The binder covered a largely helical surface of a STAS/SEC14 domain-containing protein from Flavobacteriaceae, where exposed leucine, isoleucine and phenylalanine side chains lay among charged and polar neighbors.

Target sequence: MRIKDANLTEELEDIHLSEYGYYYFFKDFIVAEINPGVSYTWEEARDIIEAAYSHYGPDPSVCYITNRVNKYSVNPADWLKFFKNNHALNGYAIVSYTERSWINATLEKIFLSTKVEHFSDLNDAIAWAKKRNADVKTSKTMVK

Starting binder sequence: MTEREEMIYEILAELRRQKEVFLRWVEEEYREGGDKEEVERFERQFMKNYRERTQELYDMLEQ

Predicted structure:
Amino acid sequence: MRIKDANLTEELEDIHLSEYGYYYFFKDFIVAEINPGVSYTWEEARDIIEAAYSHYGPDPSVCYITNRVNKYSVNPADWLKFFKNNHALNGYAIVSYTERSWINATLEKIFLSTKVEHFSDLNDAIAWAKKRNADVKTSKTMVK
Amino acid sequence: MTEREEMIYEILAELRRQKEVFLRWVEEEYREGGDKEEVERFERQFMKNYRERTQELYDMLEQ
């Protein structure tokens, strides 16, 4: 399922388009749908991080959802950079629709330093992201 | 060996290569006087991920 078919148009706040794909910005989560055949790089991730800061402000409290509707790869040379820089997310969800995509995503998961979960259904990932954000918010409130 | 099994073993091999790259980074950080607590935290998290993801792939071979 693509995010546009998830009946969330009224919750959608912005769309960031790059040569690599589409990023759908919601209140407290981002859904990424990367174009087929892309070799995803740290440079693209950095640009999206900057776009997220522009949209959410200097202290975003969001989950990231990669909706793997297309086959693409992550550049292996950049994986350590991803690892060192994704701890700021509340969570990272991977949605895979084929066994090949599921197996390939296992490699990426070693480079995730935030809470990660793997799904076969986009709606399950969105529900998880919303709960994850609520749990983090509750933890911050209790510190007060 | 099936195509599925070949794919899983290819990913396992790549996981081992990436572990080697990561451990070299750890050695360089210790040698260059990096923040030891931060490096130890990254090392613990990475090795936890590596073991868990490797186990998931072996479990898939049994399916």

The starting design was a 63-residue minibinder that laid two helices across this surface. Together they reached from the target's Leu80, Phe83 and Lys84, over Leu107, Ile110 and Phe111, to Glu99 and Ile103. All structures and binding outcomes described here were computed, not measured. Each variant was made from the running best, the most favorable design up to that point, and compared with it.

## Variant 1: position 15

The first substitution was leucine 15 to methionine, in the binder's first helix, where the leucine rested against the target's Leu107 and Ile110. The interface was predicted to be much more stable, and the variant became the running best. Met15 touched the same residues, so the contacts did not explain the gain, although its flexible, unbranched chain may have fitted them more closely.

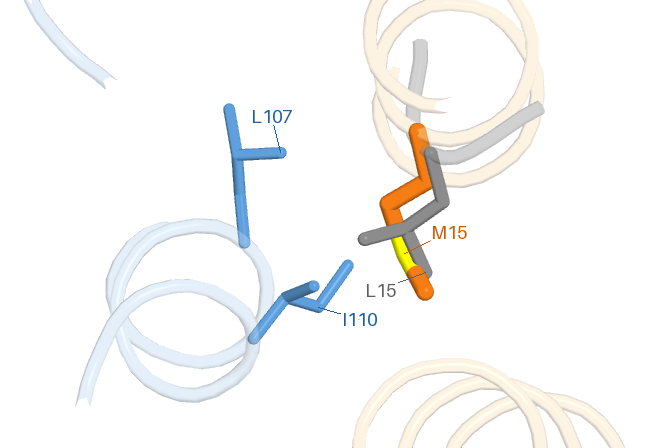
Leucine 15 to methionine, with the old side chain in gray, the new one in orange, and the target's Leu107 and Ile110 in blue. Dashes in these pictures mark polar contacts in a single prediction; the discussion ignores those that don't recur across predictions.

## Variant 2: position 46

Phenylalanine 46 to glutamate replaced a second-helix ring that lay against the target's Phe83, Ile110 and Phe111. Predicted binding showed a large loss relative to the running best. The complex could not be modelled with confidence, plausibly because a carboxylate is costly to bury among hydrocarbon side chains. Phe46 was kept.

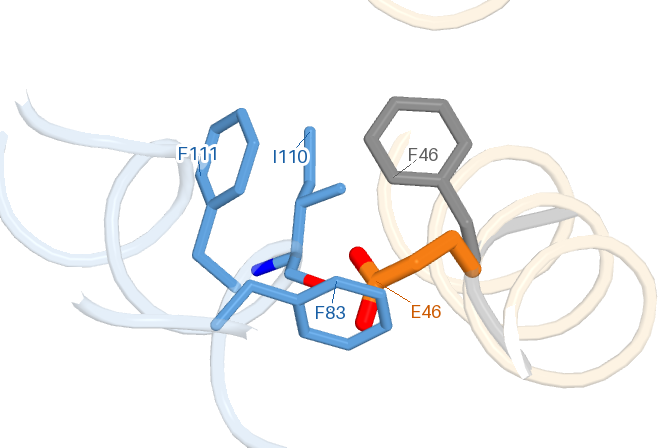
Phenylalanine 46 to glutamate, overlaid on the earlier design's pose, with the target's Phe83, Ile110 and Phe111.

## Variant 3: position 15

Methionine 15 to tyrosine placed an aromatic ring where methionine met the target's Leu107 and Ile110. The design was expected to bind much worse, and Met15 stayed. Tyrosine retained those contacts and formed hydrogen bonds to the target's Thr106 side chain and the backbone of Thr106 and Leu107, while the binder's Leu57 lost touch with Thr106. The ring probably crowded the site at a cost the hydrogen bonds could not repay.

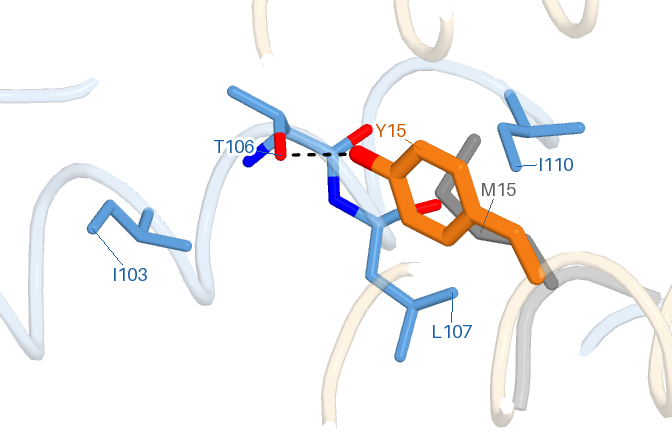
Methionine 15 to tyrosine, with the target's Ile103, Thr106, Leu107 and Ile110.

## Variant 4: position 15

Methionine 15 to glutamate brought a charge to the same contact with the target's Leu107 and Ile110. The modelled interface was much less stable, so methionine was again retained. Glutamate still reached both residues, which suggested that the site called for nonpolar character as well as suitable length.

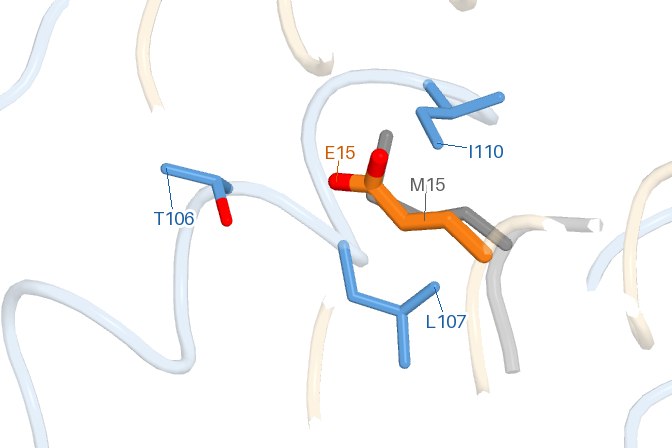
Methionine 15 to glutamate, with the target's Thr106, Leu107 and Ile110.

## Variant 5: position 4

Arginine 4 to methionine altered the start of the first helix, where arginine lay against the target's Glu99 and formed a salt bridge with it. The computed result was a large loss in binding, and Arg4 remained. Methionine touched the target's Glu99 and Ile103 but could not pair charges, and the bridge from the binder's Glu56 to the target's Lys109 also disappeared. Added nonpolar contact apparently could not replace these interactions.

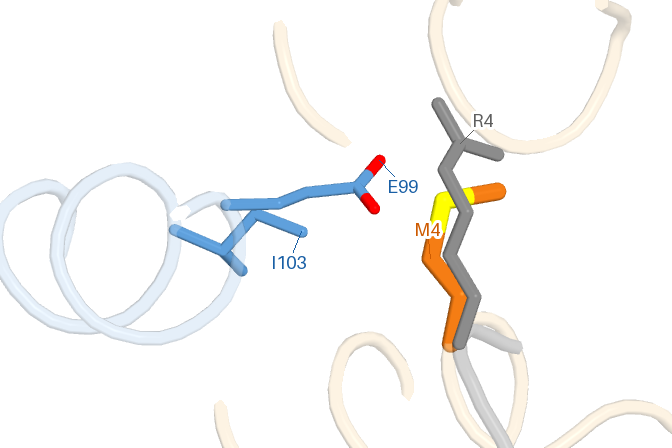
Arginine 4 to methionine, with the target's Glu99 and Ile103.

## Variant 6: position 53

Arginine 53 to leucine changed a second-helix residue that lay along the target's Thr106, Lys109 and Ile110, its positive charge close to that of Lys109. The variant was predicted to bind much worse and was set aside. No reliable arrangement of the complex emerged. A short, branched hydrocarbon may have been ill suited to this partly polar site.

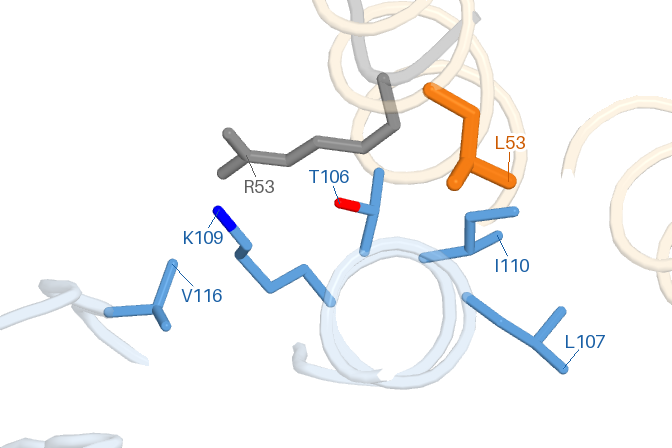
Arginine 53 to leucine, overlaid on the earlier design's pose, with target residues including Thr106, Lys109 and Ile110.

## Variant 7: position 14

Glutamate 14 to tyrosine enlarged a first-helix residue that touched the target's Leu107. The predicted interface was less stable, and Glu14 was kept. Tyrosine preserved that contact and added a hydrogen bond to the target's Trp79, but the binder's Glu56 lost its salt bridge to Lys109. Accommodating the ring may have shifted the binder unfavorably.

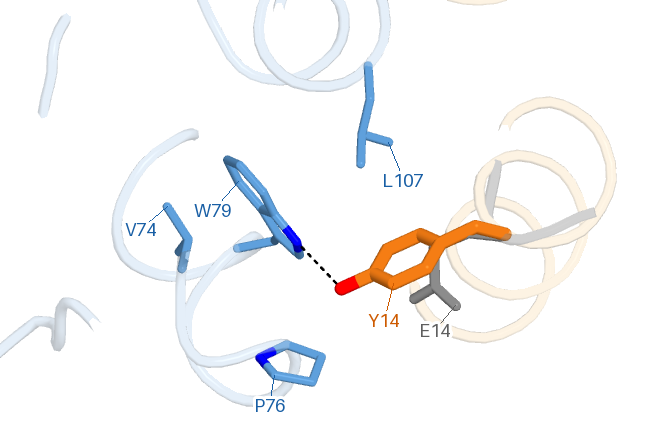
Glutamate 14 to tyrosine, with the target's Val74, Pro76, Trp79 and Leu107.

## Variant 8: positions 42 and 57

Phenylalanine 42 to isoleucine and leucine 57 to glutamine were made together in the second helix. Phe42 had rested on the target's Phe83 and Lys84, and Leu57 on Thr106. Predicted binding fell far below the running best, and neither substitution was kept.

Ile42 touched the target's Leu80, Phe83 and Lys84, whereas Gln57 had no lasting partner. The binder's Phe22 and Phe46 both parted from Phe83, and its Gln18 from Phe111. Packing around these target rings appeared to have loosened, but the effects of the two substitutions could not be separated.

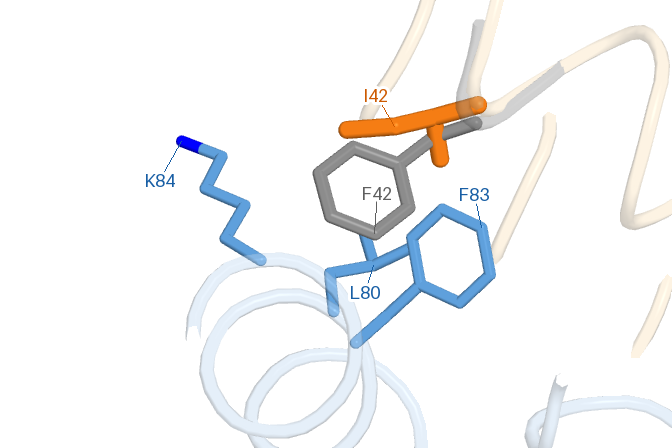
Phenylalanine 42 to isoleucine, with the old binder overlaid on the new pose beside the target's Leu80, Phe83 and Lys84.

## Variant 9: position 56

Glutamate 56 to glycine changed the second-helix residue that formed a salt bridge with the target's Lys109. The design was expected to bind worse, so Glu56 stayed. Glycine made no persistent contact with the target. Both the missing charge pair and glycine's tendency to destabilize helices could have contributed.

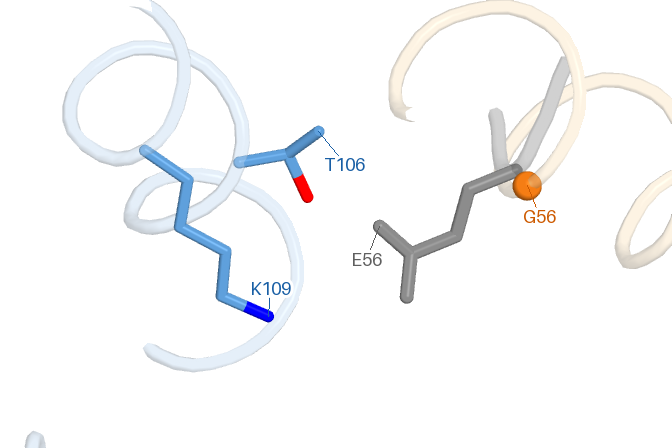
Glutamate 56 to glycine, with the target's Thr106 and Lys109.

## Variant 10: positions 4 and 8

Arginine 4 to tyrosine was combined with isoleucine 8 to leucine in the first helix, where Arg4 paired with the target's Glu99 and Ile8 touched Ile103. The interface was computed to be much less stable, and both substitutions were dropped. Tyr4 touched Glu99 and Ile103, and Leu8 still met Ile103, but the binder's Met60 no longer did. The salt bridges to the target's Glu99 and Lys109 were gone, a plausible cause, though this variant isolated neither substitution.

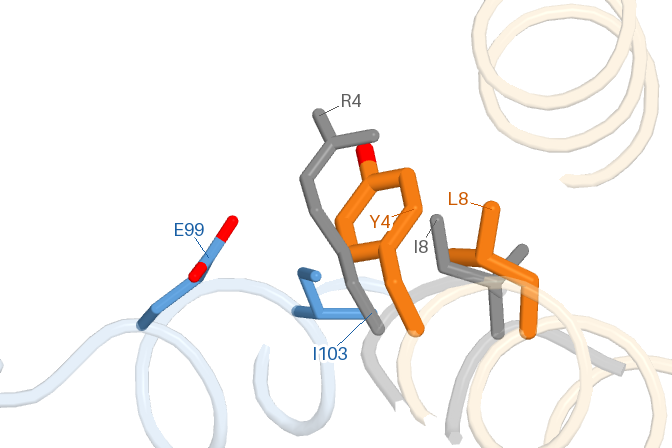
Arginine 4 to tyrosine and isoleucine 8 to leucine, with the target's Glu99 and Ile103.

## Variant 11: position 4

Arginine 4 to glutamine exchanged the charged partner of the target's Glu99 for a neutral, polar one. The result was a large predicted loss in binding, and arginine was retained. Glutamine only grazed Glu99, and the binder's Glu56 again lost its bridge to Lys109. Polarity alone seemed insufficient without arginine's charge and reach.

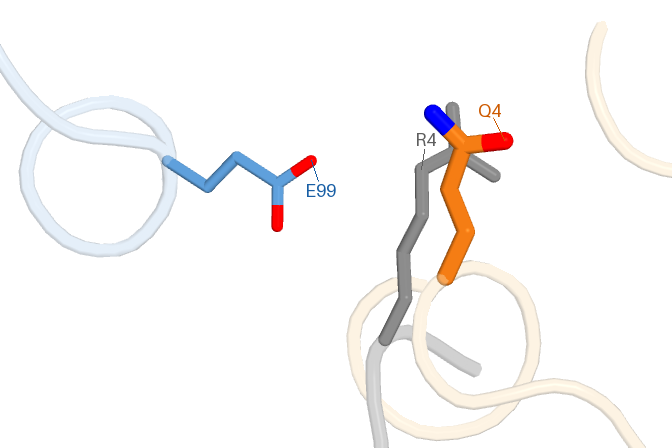
Arginine 4 to glutamine, with the target's Glu99.

## Variant 12: position 53

Arginine 53 to glutamine put a neutral amide where arginine touched the target's Thr106, Ile110 and positively charged Lys109. The variant was predicted to bind better and became the running best, carrying Met15 and Gln53. Glutamine kept these contacts without the neighboring like charges. The binder's Met15 also reached Thr106, and its Glu56 gained a hydrogen bond to the target's Trp102. A polar end smaller than arginine's may have fitted better, while the contribution of charge removal was uncertain.

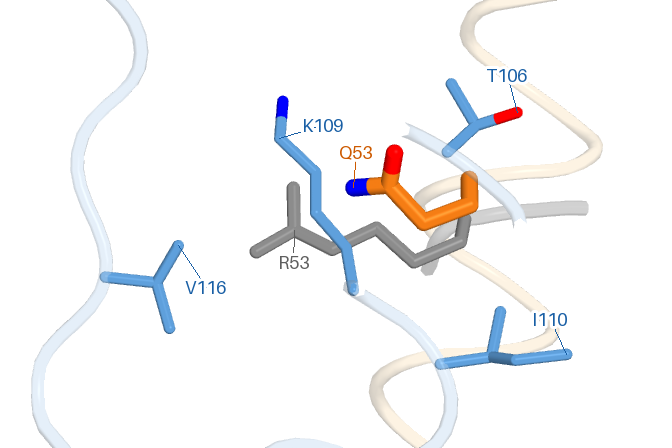
Arginine 53 to glutamine, with the target's Thr106, Lys109, Ile110 and Val116.

## Variant 13: position 4

Arginine 4 to tyrosine was next made alone, replacing the salt-bridge partner of the target's Glu99. The modelled interface was much less stable, and Arg4 stayed. Tyrosine lay against Glu99 and Ile103, while the binder's Glu56 lost its hydrogen bond to Trp102 and its Met60 parted from Glu99. Methionine, glutamine and tyrosine had all fared poorly here, pointing to the missing positive charge as the likely common cause.

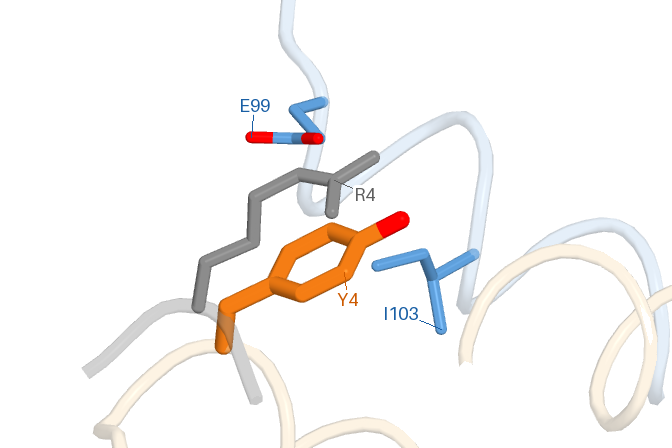
Arginine 4 to tyrosine, with the target's Glu99 and Ile103.

## Variant 14: positions 36 and 53

Lysine 36 to proline accompanied glutamine 53 to lysine, both in the second helix. Lys36 had no regular contact with the target, whereas Gln53 touched its Thr106, Lys109 and Ile110. Predicted binding showed a gain, and the running best now carried Met15, Pro36 and Lys53.

Lys53 kept the same contacts and restored a positive charge near Lys109, so that charge was apparently tolerable. The binder's Glu10 gained a salt bridge to the target's Arg100 and its Met7 reached Glu99, although other contacts, including the hydrogen bond to Trp102, were lost. Pro36 found no steady partner on the target but may have stiffened the beginning of its helix. Neither substitution could be credited alone.

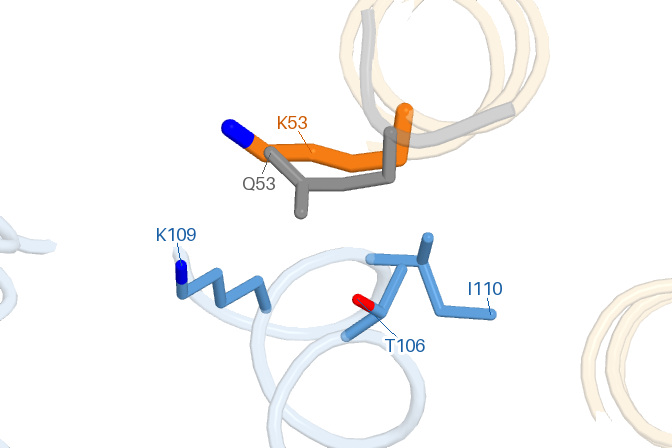
Glutamine 53 to lysine, with the target's Thr106, Lys109 and Ile110.

## Variant 15: position 29

Glutamate 29 to leucine changed a first-helix residue that formed a salt bridge with the target's Lys84. The design was expected to bind much worse, and Glu29 was kept. The binder could not be placed reliably on the target, suggesting that the charge pair had helped to position this end of the interface.

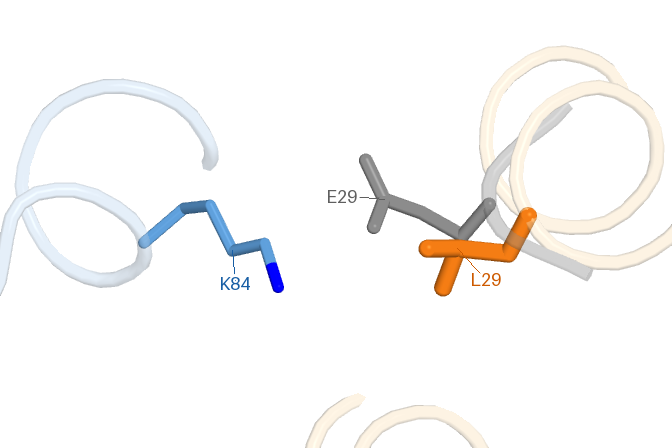
Glutamate 29 to leucine, overlaid on the earlier design's pose, with the target's Lys84.

## Variant 16: position 57

Leucine 57 to methionine altered a second-helix residue in light contact with the target's Ile103 and Thr106. The interface was predicted to be about as stable as before, and the running best kept Leu57. Methionine brushed the same residues just as lightly, so exchanging similar nonpolar side chains probably changed little.

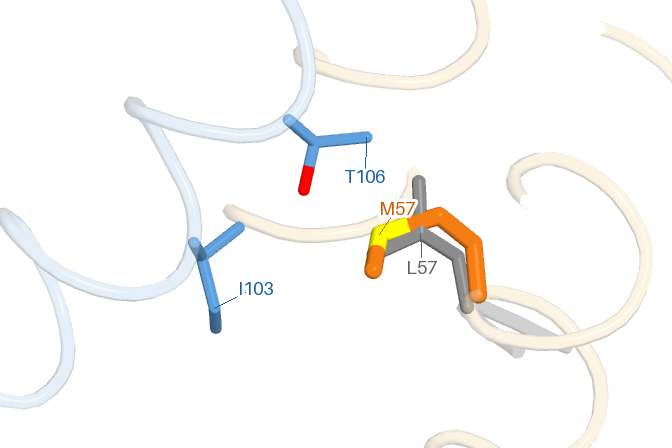
Leucine 57 to methionine, with the target's Ile103 and Thr106.

## Variant 17: positions 25 and 46

Tryptophan 25 to methionine and phenylalanine 46 to methionine replaced an aromatic residue in each helix. Trp25 had rested on the target's Leu80, and Phe46 on Ile110 and Phe111. Computed binding showed a large loss, and both rings were retained.

The methionines preserved those contacts, and Met25 also reached the target's Ala77 and Asp78. Among other shifts, the binder's Ile11 left Leu107 and its Asn49 lost a hydrogen bond to the backbone of Lys109. Broad, rigid rings may have seated the binder better, though the share of each was unknown.

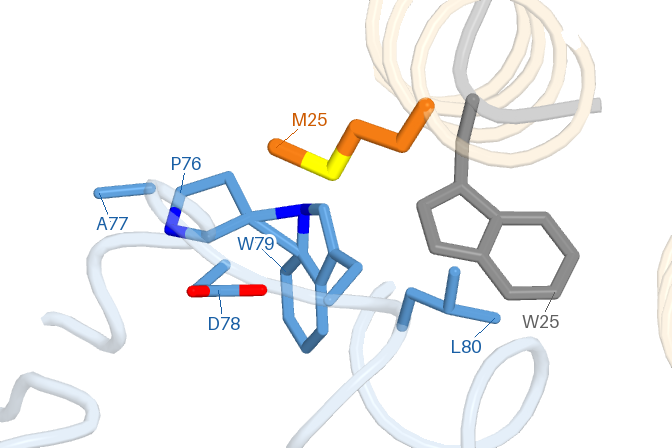
Tryptophan 25 to methionine, with target residues including Ala77, Asp78 and Leu80.

## Variant 18: positions 11 and 62

Isoleucine 11 to alanine was paired with glutamate 62 to aspartate. Ile11, in the first helix, sat against the target's Ile103, Asn104 and Leu107, while Glu62, at the end of the second, had no consistent target contact. The variant was predicted to bind much worse and was discarded. Ala11 only skimmed Ile103, Asp62 remained unengaged, and the binder's Glu10 lost its bridge to Arg100. The loss of isoleucine's bulk was the likelier cause, although it was not tested alone.

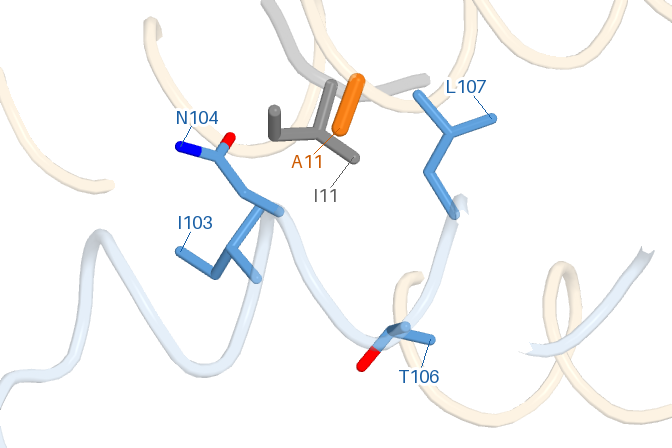
Isoleucine 11 to alanine, with the target's Ile103, Asn104, Thr106 and Leu107.

## Variant 19: position 50

Tyrosine 50 to phenylalanine removed the hydroxyl from a second-helix ring that made only glancing contact with the target's Ile110. The predicted interface was much less stable, and Tyr50 stayed. No dependable model of the complex was obtained, and the original contact did not explain so large an effect.

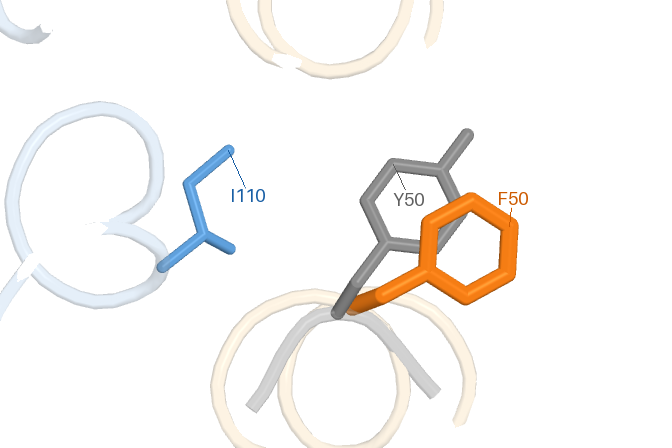
Tyrosine 50 to phenylalanine, overlaid on the earlier design's pose, with the target's Ile110.

## The final design and the target's preferences

The best design overall was variant 14, which was predicted to bind much better than the starting design and gave a confidently modelled interface. Its net substitutions were leucine 15 to methionine, lysine 36 to proline and arginine 53 to lysine.

Final binder sequence: MTEREEMIYEILAEMRRQKEVFLRWVEEEYREGGDPEEVERFERQFMKNYREKTQELYDMLEQ

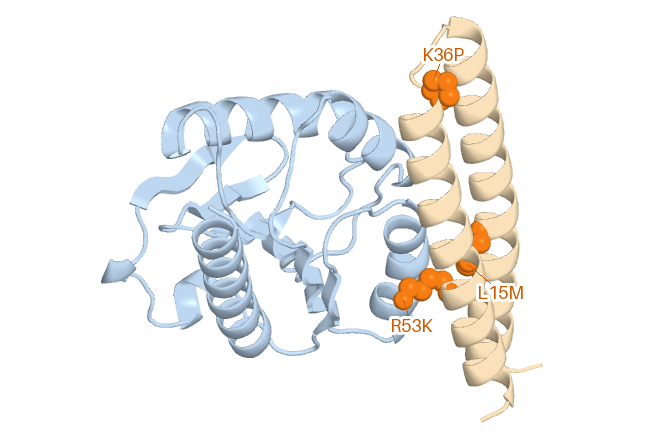
The final complex, with the target in pale blue, the binder in pale orange, and the side chains that differ from the start as orange spheres.

The predictions favored a closely fitted nonpolar center over the target's Ile103, Leu107, Ile110 and Phe111. At binder position 15, flexible methionine was preferred to leucine, tyrosine and glutamate. The best design also kept a bulky aliphatic residue at position 11 and aromatic rings at 25, 42 and 46, extending the packing to the target's Leu80 and Phe83, although most evidence for these positions came from paired substitutions.

Around this center, the predictions favored complementary charges, above all the binder's Arg4 opposite Glu99 and its Glu29 opposite Lys84. Position 53 was best served by a flexible side chain with a compact polar end, either glutamine or, together with Pro36, lysine. Glutamate was preferred to tyrosine at 14 and to glycine at 56, while position 57 accepted leucine or methionine. The changes to avoid, by these predictions, were placing a carboxylate against the nonpolar patch, neutralizing positions 4 or 29, putting leucine at 53, removing the hydroxyl of Tyr50, and introducing tyrosine at 14 or 15, even though it added hydrogen bonds.